# Fitting an antibody to the PNT domain of Elf-5

The antibody Fv in this story covers a mostly helical patch on the PNT domain of bovine Elf-5, an ETS-related transcription factor. The patch offers a lysine and an arginine side by side, several aromatic rings, and a helix mixing polar and hydrophobic side chains.

The target sequence: YPAFEHQTACDSYWTSVHPEYWTKRHVWEWLQFCCDQYKLDANCISFCHFNISGLQLCGMTQEEFMEAAGVCGEYLYFILQSIRSQG

The starting antibody: VH: QVQLVQSGAEVKKPGSSVKVSCKASGGTVRYYENHWVRQAPGQGLEWMGGIDLSTGDKDYNQRFKGRVTITADESTSTAYMELSSLRSEDTAVYYCARAVKDPRGFYVITYWGQGTLVTVSS VL: DIVMTQTPLSLSVTPGQPASISCRSSQSSLLEWLQELLHWYLQKPGQSPQLLIYFVSNRASGVPDRFSGSGSGTDFTLKISRVEAEDVGVYYCMQDFQLPLTFGQGTKLEIK

Predicted structure:
Amino acid sequence: YPAFEHQTACDSYWTSVHPEYWTKRHVWEWLQFCCDQYKLDANCISFCHFNISGLQLCGMTQEEFMEAAGVCGEYLYFILQSIRSQG
Amino acid sequence: QVQLVQSGAEVKKPGSSVKVSCKASGGTVRYYENHWVRQAPGQGLEWMGGIDLSTGDKDYNQRFKGRVTITADESTSTAYMELSSLRSEDTAVYYCARAVKDPRGFYVITYWGQGTLVTVSS
Amino acid sequence: DIVMTQTPLSLSVTPGQPASISCRSSQSSLLEWLQELLHWYLQKPGQSPQLLIYFVSNRASGVPDRFSGSGSGTDFTLKISRVEAEDVGVYYCMQDFQLPLTFGQGTKLEIK
């Protein structure tokens, strides 16, 4: 049985970059990772709020995350702050 | 319509570097990304990286392990790609390409330069 | 890396006949709006690639309506309803939703 390609944080482009320096593509991959790992409803996450850079993302308040992604937004906000505090 | 004109072909020795330029002219698009894609002889297309010309944000293909540097000079409408520590397997045609922003805000690689042949040999 | 697998790799078609090229990604995005970031390019002999279809199904400017794209999830198709001599070249699909951006290996279309 051949090995399948796997998705891990180690293989992702965003894990080696501080969130305030993420490109929009790093943000997209982080969102996909979060949905997969934390079983978030991807339908809650709208492109019009998340076609943004990491600098813009890091400037969002908890309320702005919740407006952009509902209940998933609160989760995303917490995850992002956890990553930022590790720096 | 946007036209992309690249610098001429180059012959390089292993271990050296090459810097390819790409000048944009014409067109009315205000915001785009500049991308670099290479094609080894008889092979397919390989994305090397890109720069968002409005933010300066850069994404690179990690297969090049920091050997690629992409820059842009908006005053001259010119983008550059520098590939260092050249090896014989870097022999390829190097294309610049520009992605145009669609109404929803996504960029689509749309315009391509003529290509620059870089030959790496001893 | 997302692997884009094209079938067939080579296609020989009598002028006026239809052609169909399949492109399959090794994974899709959980974000529905990213799933649409699939494009098709044609590289005619001796030329640079040119955009043919973007966002799965939209024809680029100047592309004849005999070209159409469709698909969802991981499976995408480019169709040419009536192949003409000018359609000769190598067709590539490309995914634009996950780094690094990746192309299929190409499908060479030739005229019988």

Antibody residues carry HC or LC for the heavy or light chain, and unprefixed residues belong to the target. Numbering runs sequentially along each chain. Every structure here is predicted, and every verdict on binding is computed from those structures, not measured. Each design builds on the best so far, the incumbent.

## Design 1

LC Ser29 hydrogen-bonds to Gln32, LC Leu30 rests against Cys35 and Asp36, and LC Pro100 meets Tyr13. What does LC S29N + L30N + P100I do to predicted affinity?

It lowers it sharply, and the starting design stays. No reliable pose emerges. Lost packing at LC 30 or 100 could be responsible, but the changes cannot be separated.

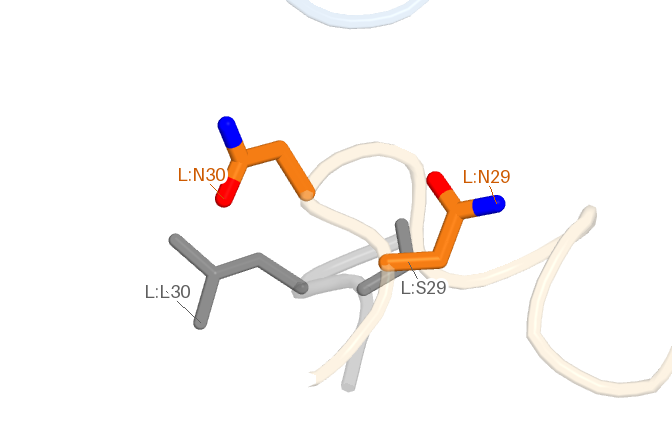
LC L30N and S29N, with the old binder laid onto the new pose, old side chains gray and new ones orange; target residues, blue in close-ups, are too distant to appear here. In every panel, a dashed line is a polar contact in that particular model; the text follows the consensus of the predictions, so the two can differ.

## Design 2

LC Leu31 nestles among the target's Leu31, Gln32, Ala42 and Ile45. What is the predicted effect of LC L31F on binding?

Negligible, so the change is dropped. The ring keeps those neighbours and adds Cys35, but HC Glu33 loses its salt bridge to Arg25, perhaps offsetting the extra packing.

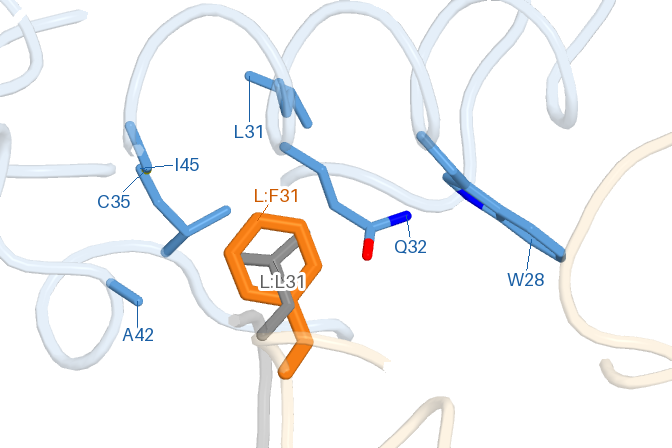
LC L31F among target Leu31, Gln32, Cys35, Ala42 and Ile45.

## Design 3

HC Asp57 lies against Thr23, LC Leu31 occupies its largely hydrophobic niche, and LC Pro100 touches Tyr13. With HC D57I + LC L31R + LC P100V, does predicted binding go down?

Yes, steeply, and the incumbent stands. The antibody cannot be placed with confidence. Burying arginine's charge in that niche is one plausible cause, though either companion change could contribute.

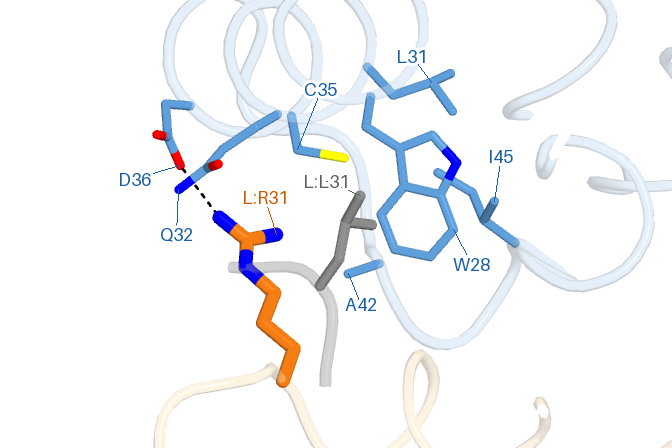
LC L31R beside target Leu31, Gln32, Asp36 and Ile45.

## Design 4

HC Lys58 only grazes Thr23. True or false: HC K58I boosts predicted affinity?

True, slightly, and this becomes the incumbent. Isoleucine grazes Thr23 just as lysine does, so the contacts leave the gain unexplained.

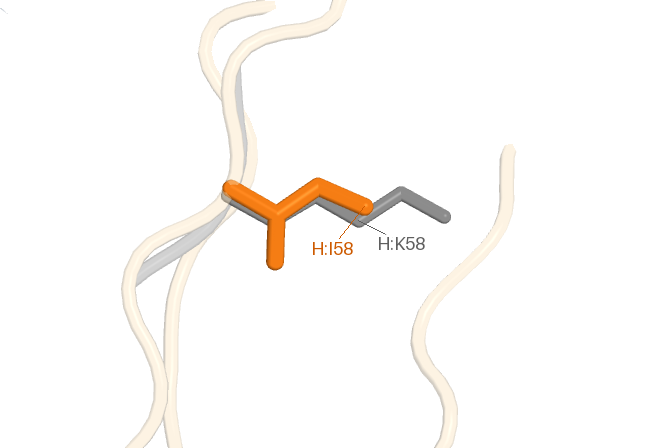
HC K58I, with no target residue near enough to draw.

## Design 5

HC Phe106 sits against Trp28 and Phe47, and LC Leu31 against Gln32 and Ile45. What does HC F106M + LC L31F do to modelled affinity?

It lowers it, and neither change is kept. Methionine reaches both rings and LC Phe31 fills its niche, but HC Glu33 and HC Asp59 lose salt bridges to Arg25. Since LC L31F alone is neutral in design 2, suspicion falls on removing the HC 106 ring, or on the combination.

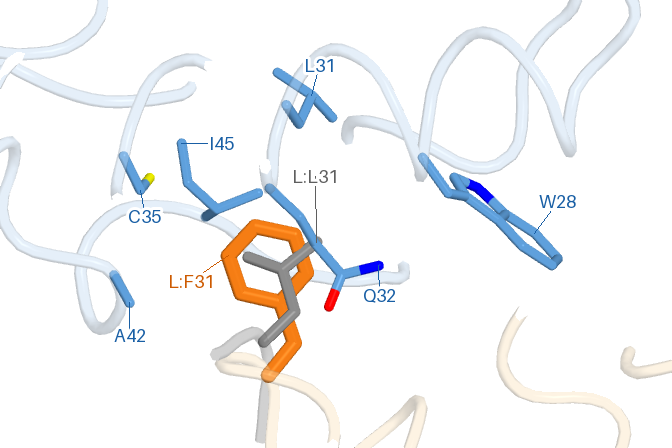
LC L31F with target Trp28, Leu31, Gln32, Cys35 and Ile45.

## Design 6

LC Glu32 brushes Asn43, and LC Gln98 leans on Glu29. LC Trp33 covers Trp28, Ser46 and Phe47 and hydrogen-bonds to the Ile45 backbone. What verdict describes the predicted consequence of LC E32D + W33Q + Q98R?

Improvement, and all three carry forward. LC Asp32 has no stable contact and LC Gln33 keeps only Phe47, which LC Leu31 and LC Leu34 now also reach. LC Arg98 lies against Glu29, where opposite charges may help, though no change is isolated.

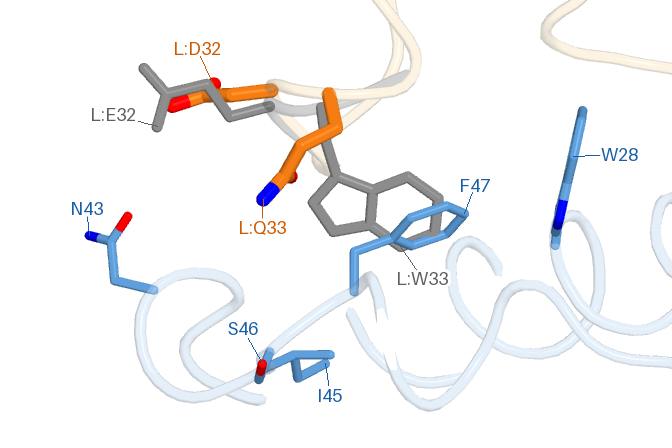
LC W33Q and E32D near Trp28, Asn43, Ile45, Ser46 and Phe47.

## Design 7

HC V29F + T55N + P103E + T110A replaces four residues with no lasting hold on the target. Does predicted binding drop?

No, it edges up, making this the incumbent. HC Asn55 just reaches Ser53 and the others stay out of contact, which offers little explanation.

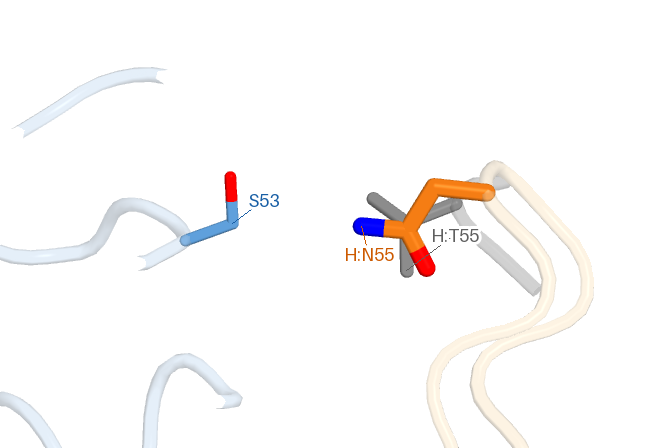
HC T55N beside target Ser53.

## Design 8

HC Asn34 makes no stable contact, LC Ser29 hydrogen-bonds to Gln32, and LC Gln33 touches Phe47. True or false: HC N34D + LC S29V + LC Q33W raises expected affinity?

False; predicted affinity plunges, and the design is discarded. With no trustworthy pose, the cause is uncertain. Branched valine may fit poorly where the small serine sits.

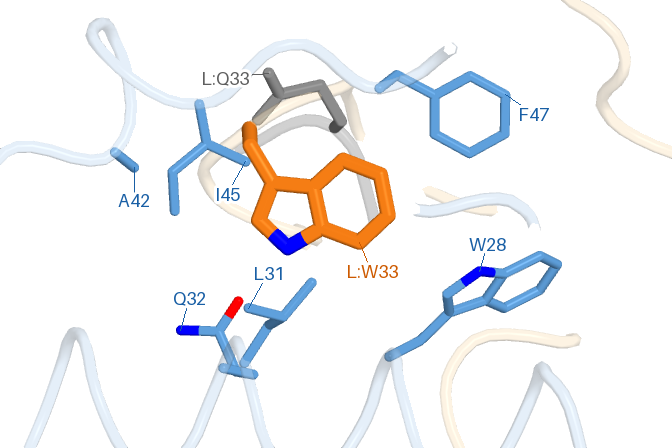
LC Q33W, with the old binder laid onto the new pose, near Trp28, Ile45 and Phe47.

## Design 9

HC Ala99 and HC Val108, in the third heavy-chain binding loop, have no steady target partners. What does HC A99G + V108P do to computed affinity?

It raises it a little, and both stay. Neither new residue engages the target, but LC Leu101 gains Arg25, while HC Asp59 loses its bridge to Arg25 and HC Tyr107 its packing with Lys24. Glycine and proline alter backbone freedom, so loop shape may be the reason.

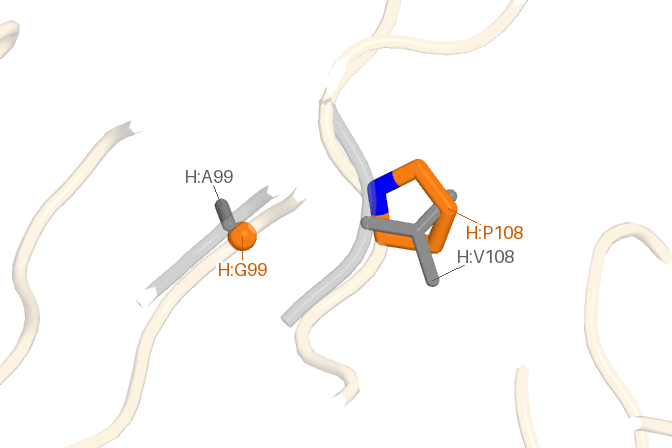
HC A99G and V108P, with no target residue in drawing range.

## Design 10

LC Ser29 hydrogen-bonds to Gln32. What effect is LC S29A predicted to have?

None, roughly, and serine stays. Alanine only skims Gln32, which gains a backbone hydrogen bond with LC Leu30 and loses one with LC Phe97. The hydroxyl seems dispensable when the replacement is small.

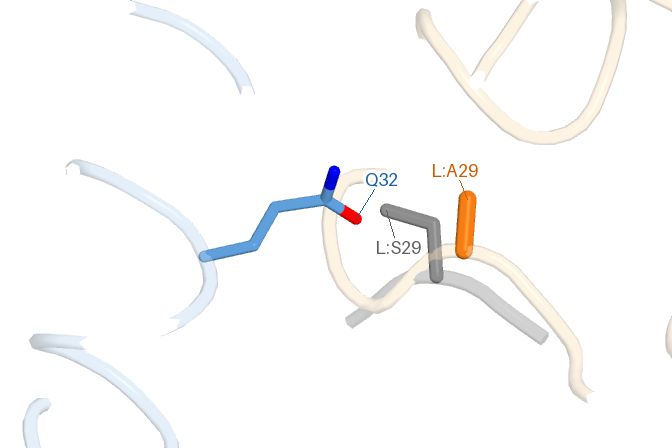
LC S29A next to Gln32.

## Design 11

HC Asp59 hydrogen-bonds to Thr23 and touches Arg25, while HC Arg104 and HC Tyr107 graze Asn51 and Lys24 respectively. With HC D59E + R104H + Y107D, does modelled binding fall?

Yes, so the incumbent holds. HC Glu59 adds a salt bridge to Arg25 and HC His104 a backbone hydrogen bond to Asn51, but HC Asp107 finds no partner. HC Asp52 loses its bridge to Lys24, and other backbone bonds to Tyr13 and Asn51 vanish, possibly outweighing the gains.

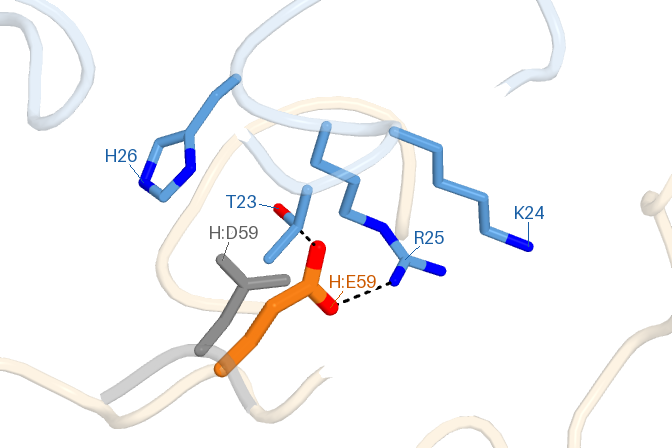
HC D59E beside Thr23, Lys24, Arg25 and His26.

## Design 12

HC Ile58 brushes Thr23 and LC Asp32 brushes Asn43, while HC Asn34 and HC Glu103 lack stable contacts. True or false: HC N34D + HC I58T + HC E103P + LC D32E strengthens predicted binding?

False; it stays about level, and nothing is kept. Of the new residues, only HC Thr58 even grazes the target, suggesting that these positions are fairly tolerant.

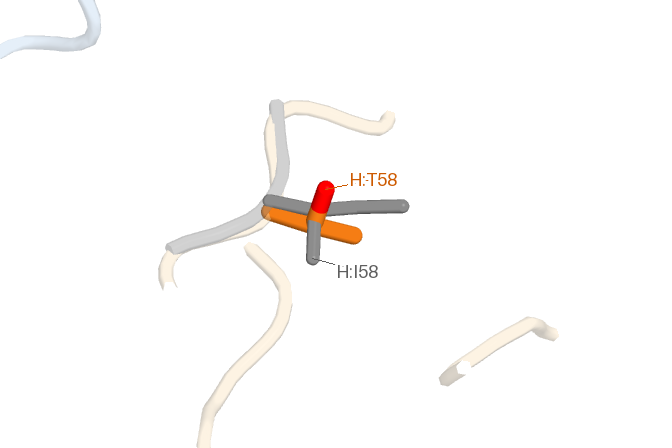
HC I58T, with no target residue close enough to show.

## Design 13

HC Leu53 has no consistent contact with the target. What does HC L53S do to predicted affinity?

It lifts it slightly, and serine joins the incumbent. The new residue makes no stable contact either. HC Tyr107 regains Lys24 and LC Phe97 loses its backbone bond to Gln32, so any benefit is probably indirect.

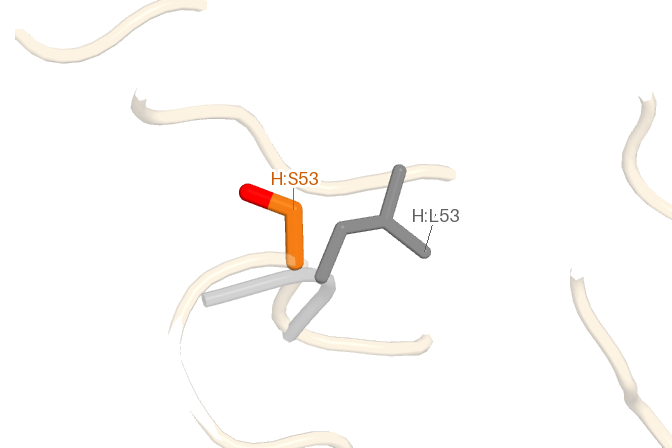
HC L53S, with no target residue nearby to draw.

## Design 14

LC Gln33 rests on Phe47. What is the computed effect of restoring tryptophan with LC Q33W?

Negligible, so glutamine stays. Tryptophan spreads over the target's Trp28, Leu31, Ser46, Phe47 and Phe50 and bonds to the Ile45 backbone. However, LC Leu31 trades target Leu31 and Phe47 for Ile45, so the two side chains may compete for one surface.

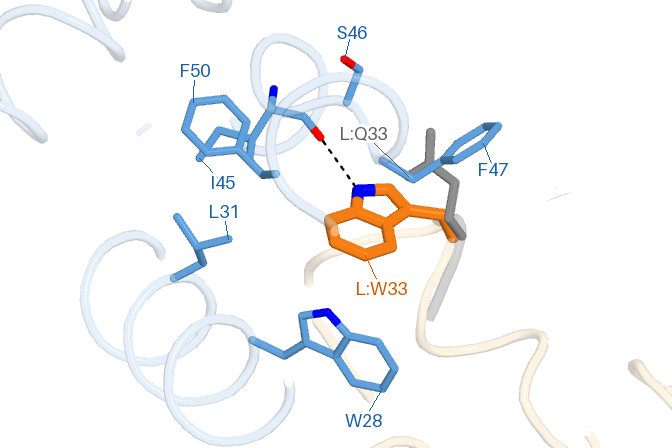
LC Q33W against Trp28, Ile45, Ser46, Phe47 and Phe50.

## Design 15

HC Ser53 has no steady partner, HC Ile58 skims Thr23, and LC Gln33 touches Phe47. Does HC S53T + HC I58L + LC Q33W weaken predicted binding?

Yes, and it is set aside. Tryptophan again packs broadly, and the new heavy-chain residues remain peripheral. As in design 11, the bridge from HC Asp52 to Lys24 disappears, a plausible contributor.

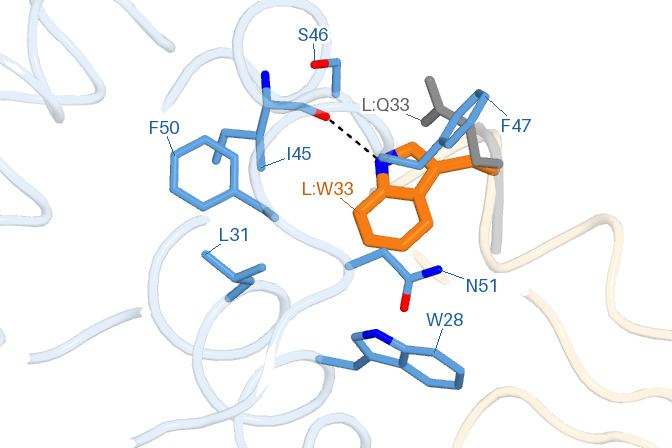
LC Q33W with Trp28, Ile45, Phe47, Phe50 and Asn51.

## Design 16

HC Ile58 grazes Thr23, LC Leu30 covers Cys35 and Asp36, LC Gln33 meets Phe47, and LC Arg98 meets Glu29. Which word sums up predicted binding after HC I58L + LC L30P + LC Q33W + LC R98Q?

Decline, and a large one, so the incumbent remains. The pose shifts: LC Pro30 and LC Gln98 hardly reach the target, LC Trp33 enters the niche around Ala42 and Ile45, and heavy-chain salt bridges to Lys24 and Arg25 break. Proline may distort its loop, and losing arginine may add to the cost.

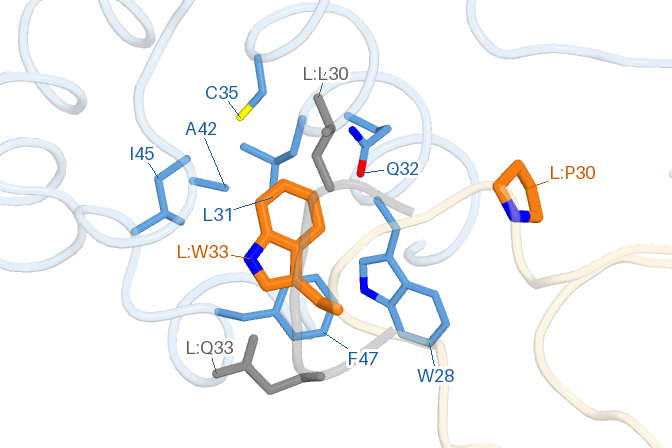
LC Q33W and L30P near Gln32, Cys35, Ala42, Ile45 and Phe47.

## Design 17

LC Gln33 leans on Phe47. True or false: LC Q33I improves predicted affinity?

False; it holds about steady, and glutamine is retained. Isoleucine touches the same ring, suggesting that polar and hydrophobic side chains serve similarly here.

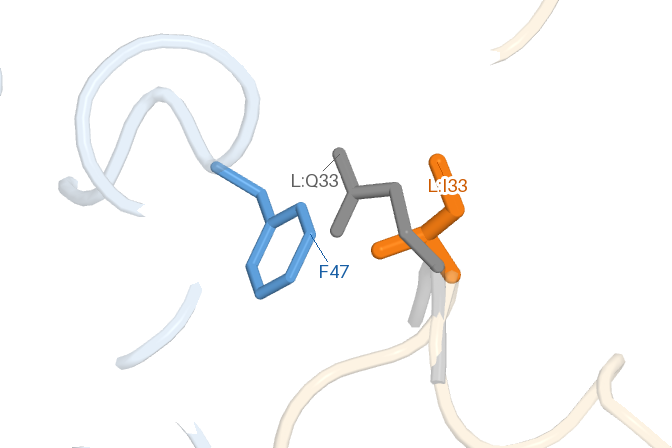
LC Q33I beside Phe47.

## What this surface wants

The best overall is design 13, predicted to bind far better than the start. It carries HC V29F + L53S + T55N + K58I + A99G + P103E + V108P + T110A and LC E32D + W33Q + Q98R.

Its sequence: VH: QVQLVQSGAEVKKPGSSVKVSCKASGGTFRYYENHWVRQAPGQGLEWMGGIDSSNGDIDYNQRFKGRVTITADESTSTAYMELSSLRSEDTAVYYCARGVKDERGFYPIAYWGQGTLVTVSS VL: DIVMTQTPLSLSVTPGQPASISCRSSQSSLLDQLQELLHWYLQKPGQSPQLLIYFVSNRASGVPDRFSGSGSGTDFTLKISRVEAEDVGVYYCMQDFRLPLTFGQGTKLEIK

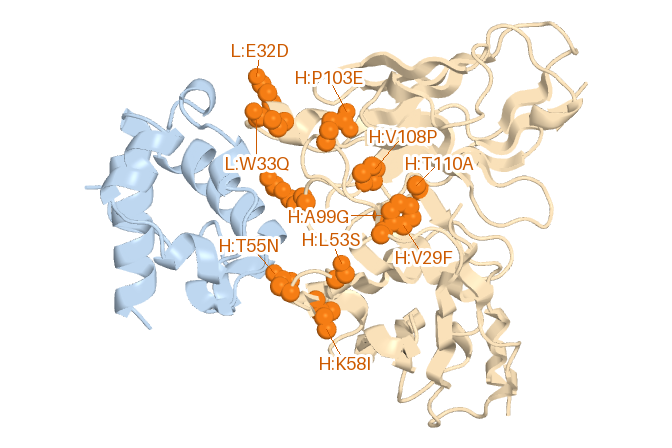
The final complex, with the target pale blue, the binder pale orange and side chains that differ from the start as orange spheres.

The predictions favor acidic side chains facing Lys24 and Arg25, supplied by HC Glu33, HC Asp52 and LC Asp96, with HC Asp59 hydrogen-bonding to Thr23. They favor an aromatic HC Phe106 against Trp28 and Phe47, leucines at LC 30, 31, 34 and 37 along the helix, and LC Leu99 and LC Pro100 over Tyr13. Arginine at LC 98 plausibly suits Glu29, although it is never tested alone.

LC 29 accepts small serine or alanine, while LC 33 accepts glutamine, isoleucine or tryptophan. The slight gains come from heavy-chain positions with little or no target contact.

The changes to avoid are inferred from combinations: a charge at LC 31, larger residues at LC 29, replacing LC Leu30 or LC Pro100, and anything that pulls HC Asp52 from Lys24. In these predictions, extra contacts offer little when they displace existing ones.